# A minibinder on the helical face of a Sel1 repeat protein

The surface we are looking at belongs to a Sel1 repeat family protein from Bacteroidota, and the sequence may represent just one domain of it. The binder covered a patch of helices and connecting loops, where tyrosines and methionines lay among small residues and a few charges. Every structure and binding outcome here came from computational prediction, not from measurement.

Target sequence: MITYNFSYAQVDLDKGLQAFDAKNYKQAFSTLKPYAEKGNCLAQYVIGFSYQYGLSVTTNDSLARHWLLLAAEQKQTNAMGPLAANLMSASDEQPDYIIKAYMWAVLAAEYLPSQRMASTRYVIKGYLKPEQLDAANKLIDEYKLKWKDKQNCPQ

Starting binder, 63 residues: DEADEAEEEIIEEYLEYYEESTKDGTPEEQKKAMEEVLEALSEYGIDMSPSDFDVLLYRRRRR

Co-folded model of the target and the binder:
């Protein structure tokens, strides 16, 4: 147990997260954006989710993908499903995005099995050619190995 | 099984409702409609995230 240290940075982060939970999306976004820029994985999820679903900001699929990817790479499990959906939609313009869309949907189901993504990953799978599925499975194995003893980023 | 088929039918009906009610809607109206649909599905015991909703909408548009 690390000592109980109080800091103004931690209080501000907690206030931003509480604002998001209370659906105060404007306050959440402005408070959490600096923490996301400094690499906080939960803040990155919130910023990405906000761009994806238009929470206090105009939707922006490219910015959503950027922030959600940063969070997901840190094993922020809540970011994996939204990232999968984002990539699947973008695969209309960039077809190879379907590979990572499936990969992130599988990882979401693996590490956050209570979400419906556990069954909807099969919808995404239906859009993959066999070679794309092979590539996705290779990436899934690489992430599972990389994360073998890694704790999830906080939910 | 029959429970899964009934659940899928309810989901499909709400996806259809969503698309009909938001085809001329602003982004704010679309967000509110999605939230209302997710809440309604939850009352049927169907817990669905916004991202699951997006995946199912994508499939519907490809049918």
């Amino acid at each position: 147990m690390i000592t109980y240290n109080f800091s103004y940075a931690q209080v501000d982060l907690d206030k931003g997260l509480q604002a998001f939970d209370a659906k105060n999306y404007k306050q959440a976004f402005s408070t959490l954006k600096p923490y996301a820029e400094k690499g906080n994985c939960l803040a990155q999820y919130v910023i990405g989710f906000s761009y994806q679903y238009g929470l206090s900001v105009t939707t922006n699929d490219s910015l959503a993908r950027h922030w959600l990817l940063l969070a997901a790479e840190q094993k922020q499990t809540n970011a994996m499903g939204p990232l999968a959906a984002n990539l699947m939609s973008a695969s209309d313009e960039q077809p190879d995005y379907i590979i990572k869309a499936y990969m992130w949907a599988v990882l979401a189901a693996e590490y956050l099995p209570s979400q419906r993504m556990a069954s909807t990953r099969y919808v995404i799978k239906g859009y993959l050619k066999p070679e794309q599925l092979d590539a996705a499975n290779k990436l899934i194995d690489e992430y599972k190995l990389k994360w073998k003893d890694k704790q999830n980023c906080p939910q | 099984d029959e429970a899964d088929e009934a659940e899928e039918e309810i989901i499909e009906e709400y996806l259809e409702y969503y698309e009909e009610s938001t085809k001329d809607g602003t982004p704010e109206e679309q967000k509110k409609a999605m939230e209302e649909v997710l809440e309604a599905l939850s009352e049927y015991g169907i817990d669905m995230s916004p991202s699951d909703f997006d995946v199912l909408l994508y499939r519907r548009r490809r049918r």

The binder's third helix made most of the initial contacts, running from target Y53, past G81 and M88, to D92 and Y127, with target R116 through I124 alongside. Its second helix reached target Y53 and L55. Each design was made from the best sequence so far, the parent sequence, and compared with it.

## The second helix and the length of the third

We began with Q30K, in the binder's second helix, where the glutamine had no lasting contact with the target. Computed binding was essentially unchanged. The lysine found no partner either, which probably explains why the added charge mattered so little. The starting sequence remained the parent.

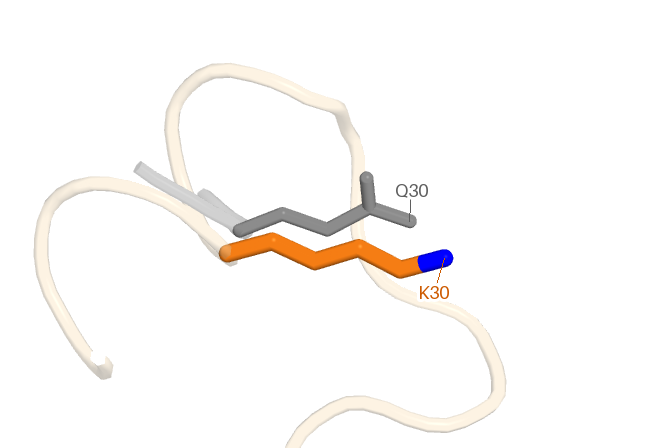
Q30K, with no target residue near enough to draw; in the close-ups, old side chains are gray, new ones orange and target residues blue. These views use one predicted model apiece and draw its polar contacts as dashes; the text counts only contacts that most of the models share.

The next design combined D52E, R59F and R62M in the third helix. Binder D52 had rested against target R116, M117 and T120, hydrogen bonding to T120 and the backbone of M117. Binder R59 had touched target V123, while R62 had paired with target D92 and leaned on Y127. The trio was strongly disfavored by the calculation, which could no longer place the binder reliably. Methionine cannot form a salt bridge, and a longer acid might overshoot the aspartate's partners, but no single mutation could be blamed.

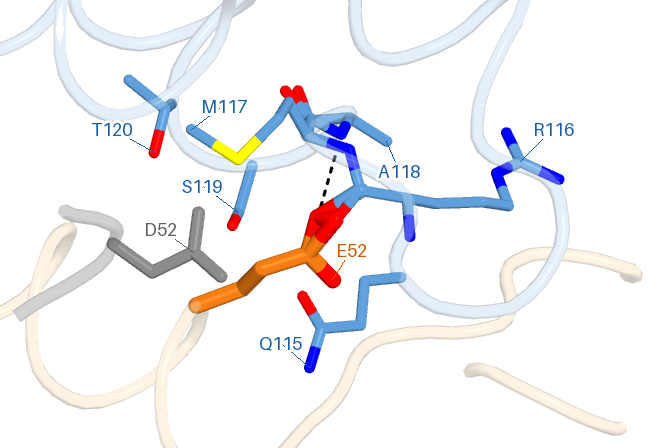
D52E, shown with target residues Q115 through T120.

Then came Y58K alone. The binder's tyrosine had lain against target M88, S89, D92 and Y127 and hydrogen bonded to D92. This design was a much poorer predicted binder, with no dependable bound structure. Lysine could in principle pair with that aspartate, but a thin, flexible chain is presumably a poor substitute for a broad ring.

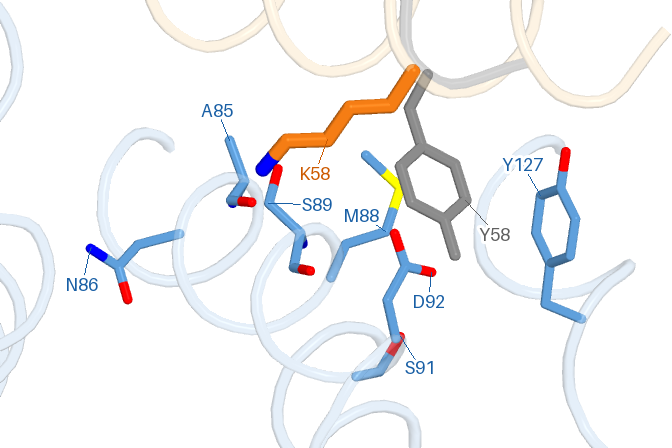
Y58K laid onto the earlier design's pose, near target M88, S89, D92 and Y127.

## The start of the third helix

S51G removed a binder side chain that had sat against target G81 and P82, at a position whose backbone hydrogen bonded to target Y53. Computed binding fell sharply, and the binder's placement became uncertain. Glycine offers less packing surface and loosens a helix, and either effect could have contributed.

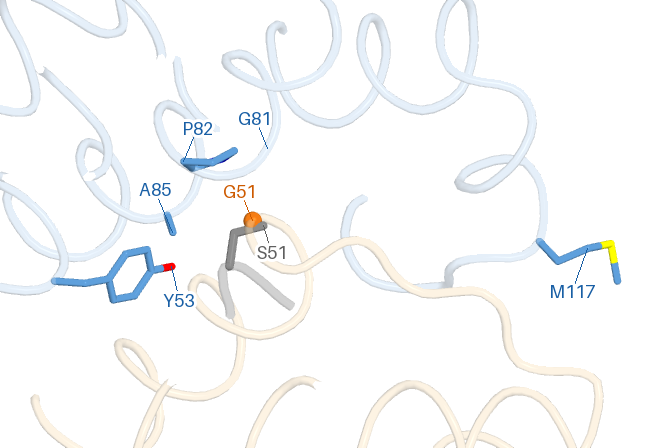
S51G, with target Y53, G81, P82, A85 and M117.

One residue earlier, P50D replaced a binder proline that had rested on target Y53. The mutation was predicted to diminish binding greatly, and no trustworthy arrangement emerged. Proline suits the first turn of a helix and gave the tyrosine a nonpolar neighbor. Aspartate may have been unwelcome both beside that ring and near the binder's own D52 and D54.

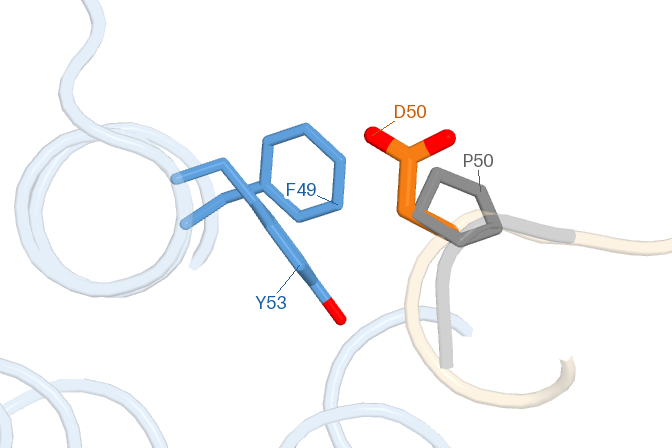
P50D laid onto the earlier design's pose, beside target F49 and Y53.

S51T returned to the binder serine by target Y53, G81 and P82, this time adding a methyl group. The design was predicted to bind far worse. Threonine kept only the contact with G81. Elsewhere, binder M48 left target R116, binder L56 left target T120, and binder D52 lost its bond to the target's M117 backbone. Together with the glycine result, this suggested a tight site where serine was a good size and a branched side chain displaced the helix.

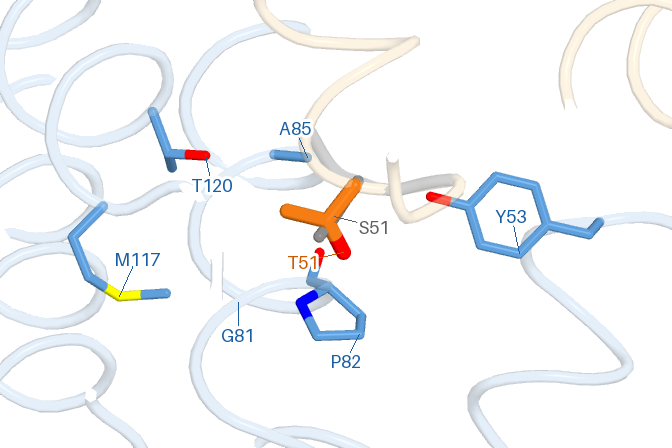
S51T, with target Y53, G81, P82, A85, M117 and T120.

## The nonpolar center and the rim

E28D, M34Q and V55L arrived together. Binder E28 had no persistent partner, M34 had touched target Y53, and V55 had nestled among target A85, M88, V123 and I124. The calculation heavily disfavored this design and left its binding mode unresolved. Leucine may have crowded the center, or glutamine may have suited the tyrosine less than methionine did, but the effects could not be separated.

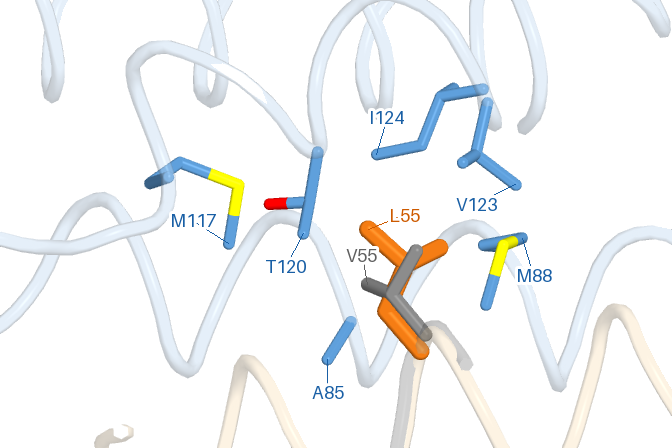
V55L laid onto the earlier design's pose, among target A85, M88, T120, V123 and I124.

Another combination was E28F, D47E and R59Y. Binder E28 was again without a regular contact, the loop residue D47 had only grazed target R116, and R59 had lain on target V123. Computed binding went down steeply, with no credible complex to inspect. This design and the earlier one with R59F both traded that arginine for a ring, although each carried other mutations that could have been responsible.

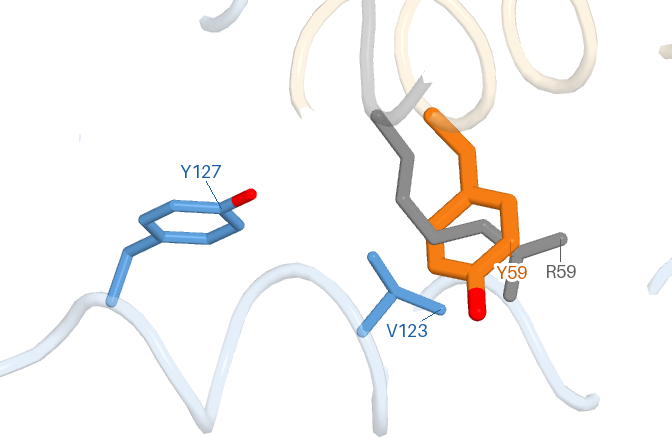
R59Y, with target V123 and Y127.

K31R changed a lysine in the binder's second helix that had touched target L55. This design was a better predicted binder. Arginine kept the L55 contact, spread onto target Y53 and hydrogen bonded to that residue's backbone. Its longer reach and flat end probably let it engage more of this rim. K31R was carried forward in the new parent sequence.

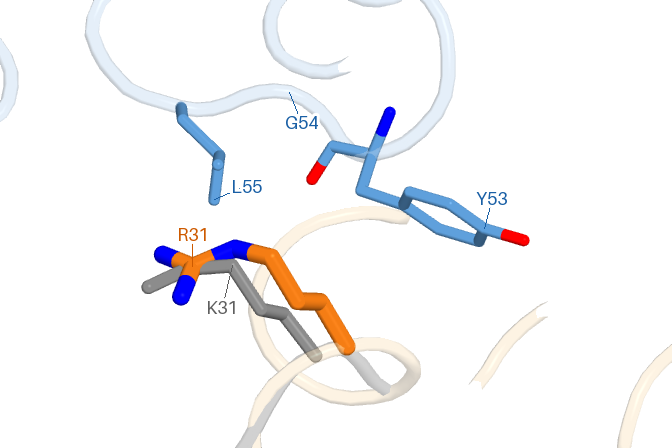
K31R, with target Y53, G54 and L55.

On that parent, V55A trimmed the binder valine that had sat among target A85, M88, V123 and I124. The mutation was predicted to diminish binding severely, and the binder had no well-defined position. In this background, the smaller side chain may have left the nonpolar center underfilled.

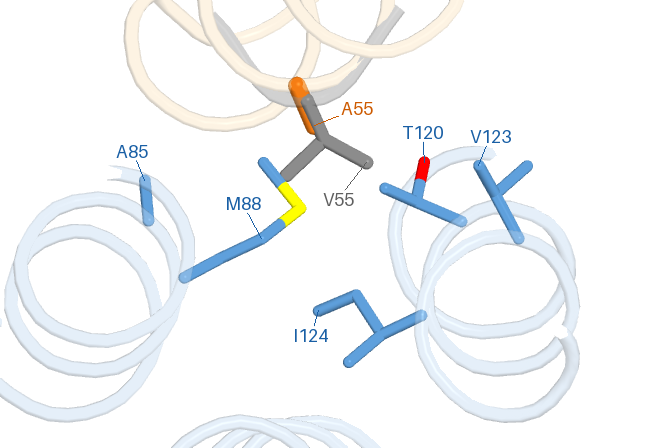
V55A laid onto the earlier design's pose, among target A85, M88, T120, V123 and I124.

The following design combined V55A with A3F and R31F. Besides the valine's central contacts, this involved binder R31, which had engaged target Y53 and L55, and binder A3, which had no stable partner. The combination was favored by the calculation and became the parent sequence. Binder F31 lay against target F49, Y53 and L55, A55 touched target M88 and V123, and F3 merely brushed target R116 and S119.

The wider interface shifted too. Binder E2, P27 and E28 picked up target Y122, G54 and L55, respectively. Binder M34 and P50 left target Y53, and the salt bridge from binder E7 to target R116 disappeared. One plausible reading is that the binder settled into a different register, with a ring on the aromatic rim and a center that now accommodated alanine. Neither phenylalanine was tested alone, so the credit belonged to the combination.

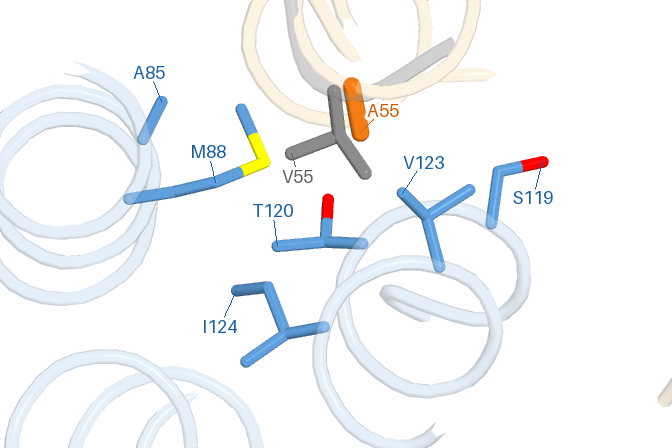
V55A, with target A85, M88, S119, T120, V123 and I124.

## Edges and center revisited

P27G removed the binder proline that now rested on target G54. Predicted binding held about level. Glycine only skimmed target Y53 and G54, while binder R62 gained a contact with target Y127. The proline's peripheral contact apparently contributed little, and the parent sequence was kept.

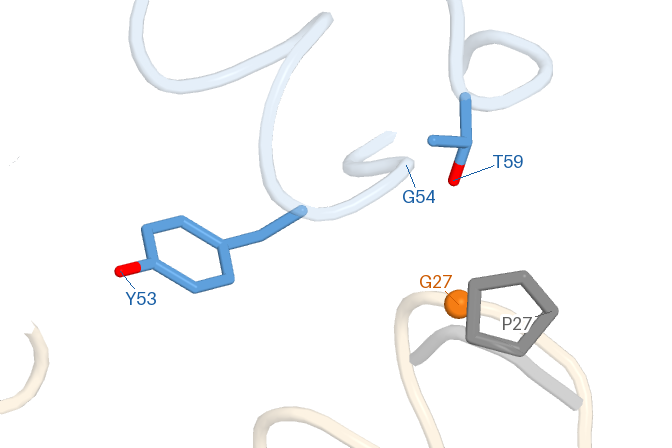
P27G, with target Y53, G54 and T59.

Next were E35D, D47E and R59L. Binder E35 had formed a salt bridge with target K23, D47 had lightly touched target R116, and R59 had rested on target V123. The design was a far poorer predicted binder, although each new residue kept its predecessor's contact. Binder M34 regained target Y53 and A55 reached target T120, while binder E2, P27 and E28 lost their partners. That hinted at a shift of the whole binder, but the local contacts did not explain so large a drop.

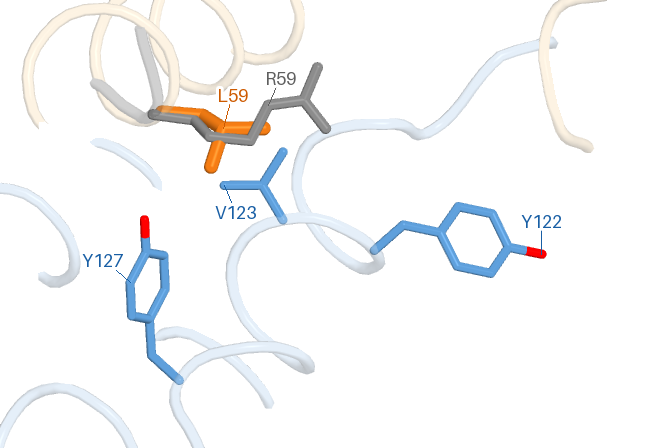
R59L, with target Y122, V123 and Y127.

E2N, D52E and A55F were then tried together. Binder E2 had touched target Y122, and A55 had touched target M88 and V123. Binder D52 had lain against target M117 and S119, hydrogen bonding to T120 and to the backbone of S119 and T120. The design was predicted to bind much worse.

Binder N2 made only glancing contacts, and E52 rested on target R116 without the aspartate's hydrogen bonds. Binder F55 reached target A84, A85, M88, M117, T120 and I124. Binder M34 and P50 returned to target Y53, and S51 to target P82, but binder S51 lost its backbone bond to target T120, and L56 left target S119. The bulky ring, the longer acid or both may have pushed the helix away from its polar partners. Broader nonpolar contact did not compensate.

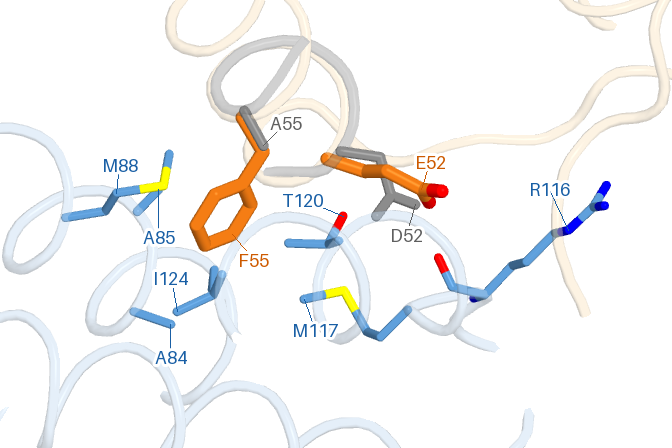
A55F and D52E, with target A84, A85, M88, R116, M117, T120 and I124.

E28Q neutralized a binder glutamate that had leaned on target L55. The calculation was largely indifferent. Glutamine brushed target Y25 and the stretch from Y53 to S56, and binder P27 lost its hold on target G54. The charge seemed dispensable at this edge, and the parent sequence stayed in place.

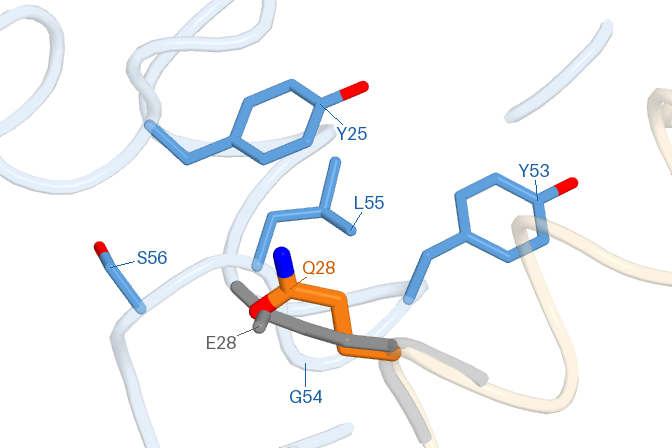
E28Q, with target Y25, Y53, G54, L55 and S56.

A33V enlarged a second-helix alanine of the binder that had no regular contact with the target. Computed binding stayed much the same. Valine also remained clear of the interface, the likely reason it made little difference, and it was not retained.

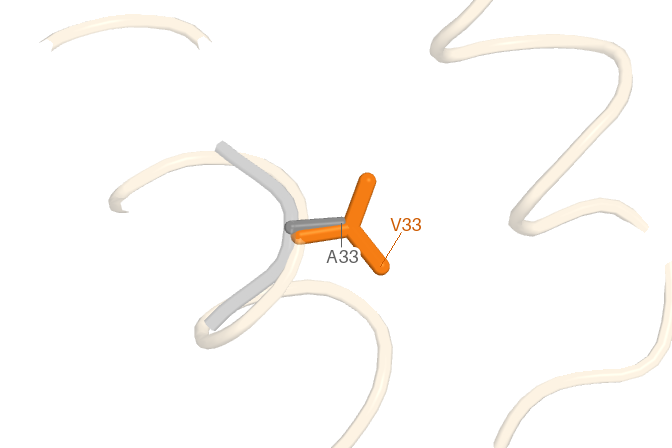
A33V, with no target residue near enough to draw.

## What this surface asks of a binder

The best design overall differed from the start by A3F, K31F and V55A, with position 31 having passed through arginine. It was predicted to bind far better than the starting sequence, and its interface was modelled with confidence.

Final binder: DEFDEAEEEIIEEYLEYYEESTKDGTPEEQFKAMEEVLEALSEYGIDMSPSDFDALLYRRRRR

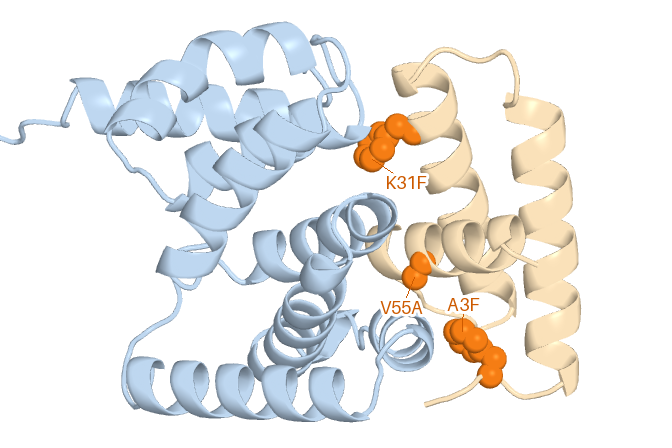
The whole final complex, with the target pale blue, the binder pale orange and the side chains that differ from the start as orange spheres.

The predictions favored a third helix that fitted closely. That meant serine at binder position 51 beside target G81, aspartate at 52 bonding around target S119 and T120, and tyrosine at 58 against target M88, D92 and Y127. Position 55 suited a small nonpolar residue facing target M88 and V123, though alanine was favored only alongside the two phenylalanines. On the second helix, position 31 suited a broad side chain over target Y53 and L55: arginine over lysine, and phenylalanine in the best combination.

Binder D54, bonded to target Y53, and the salt bridges from binder D1, E35 and R62 to target R121, K23 and D92 completed the modelled interface, although none was tested alone. Binder positions 27, 28, 30 and 33 tolerated the single mutations tried there.

The predictions argued against glycine or threonine at binder position 51, aspartate at 50 and lysine at 58. Every design that lengthened D52, replaced R59 or put something larger than valine at 55 was also disfavored, always with other mutations present, so those are cautions rather than isolated effects.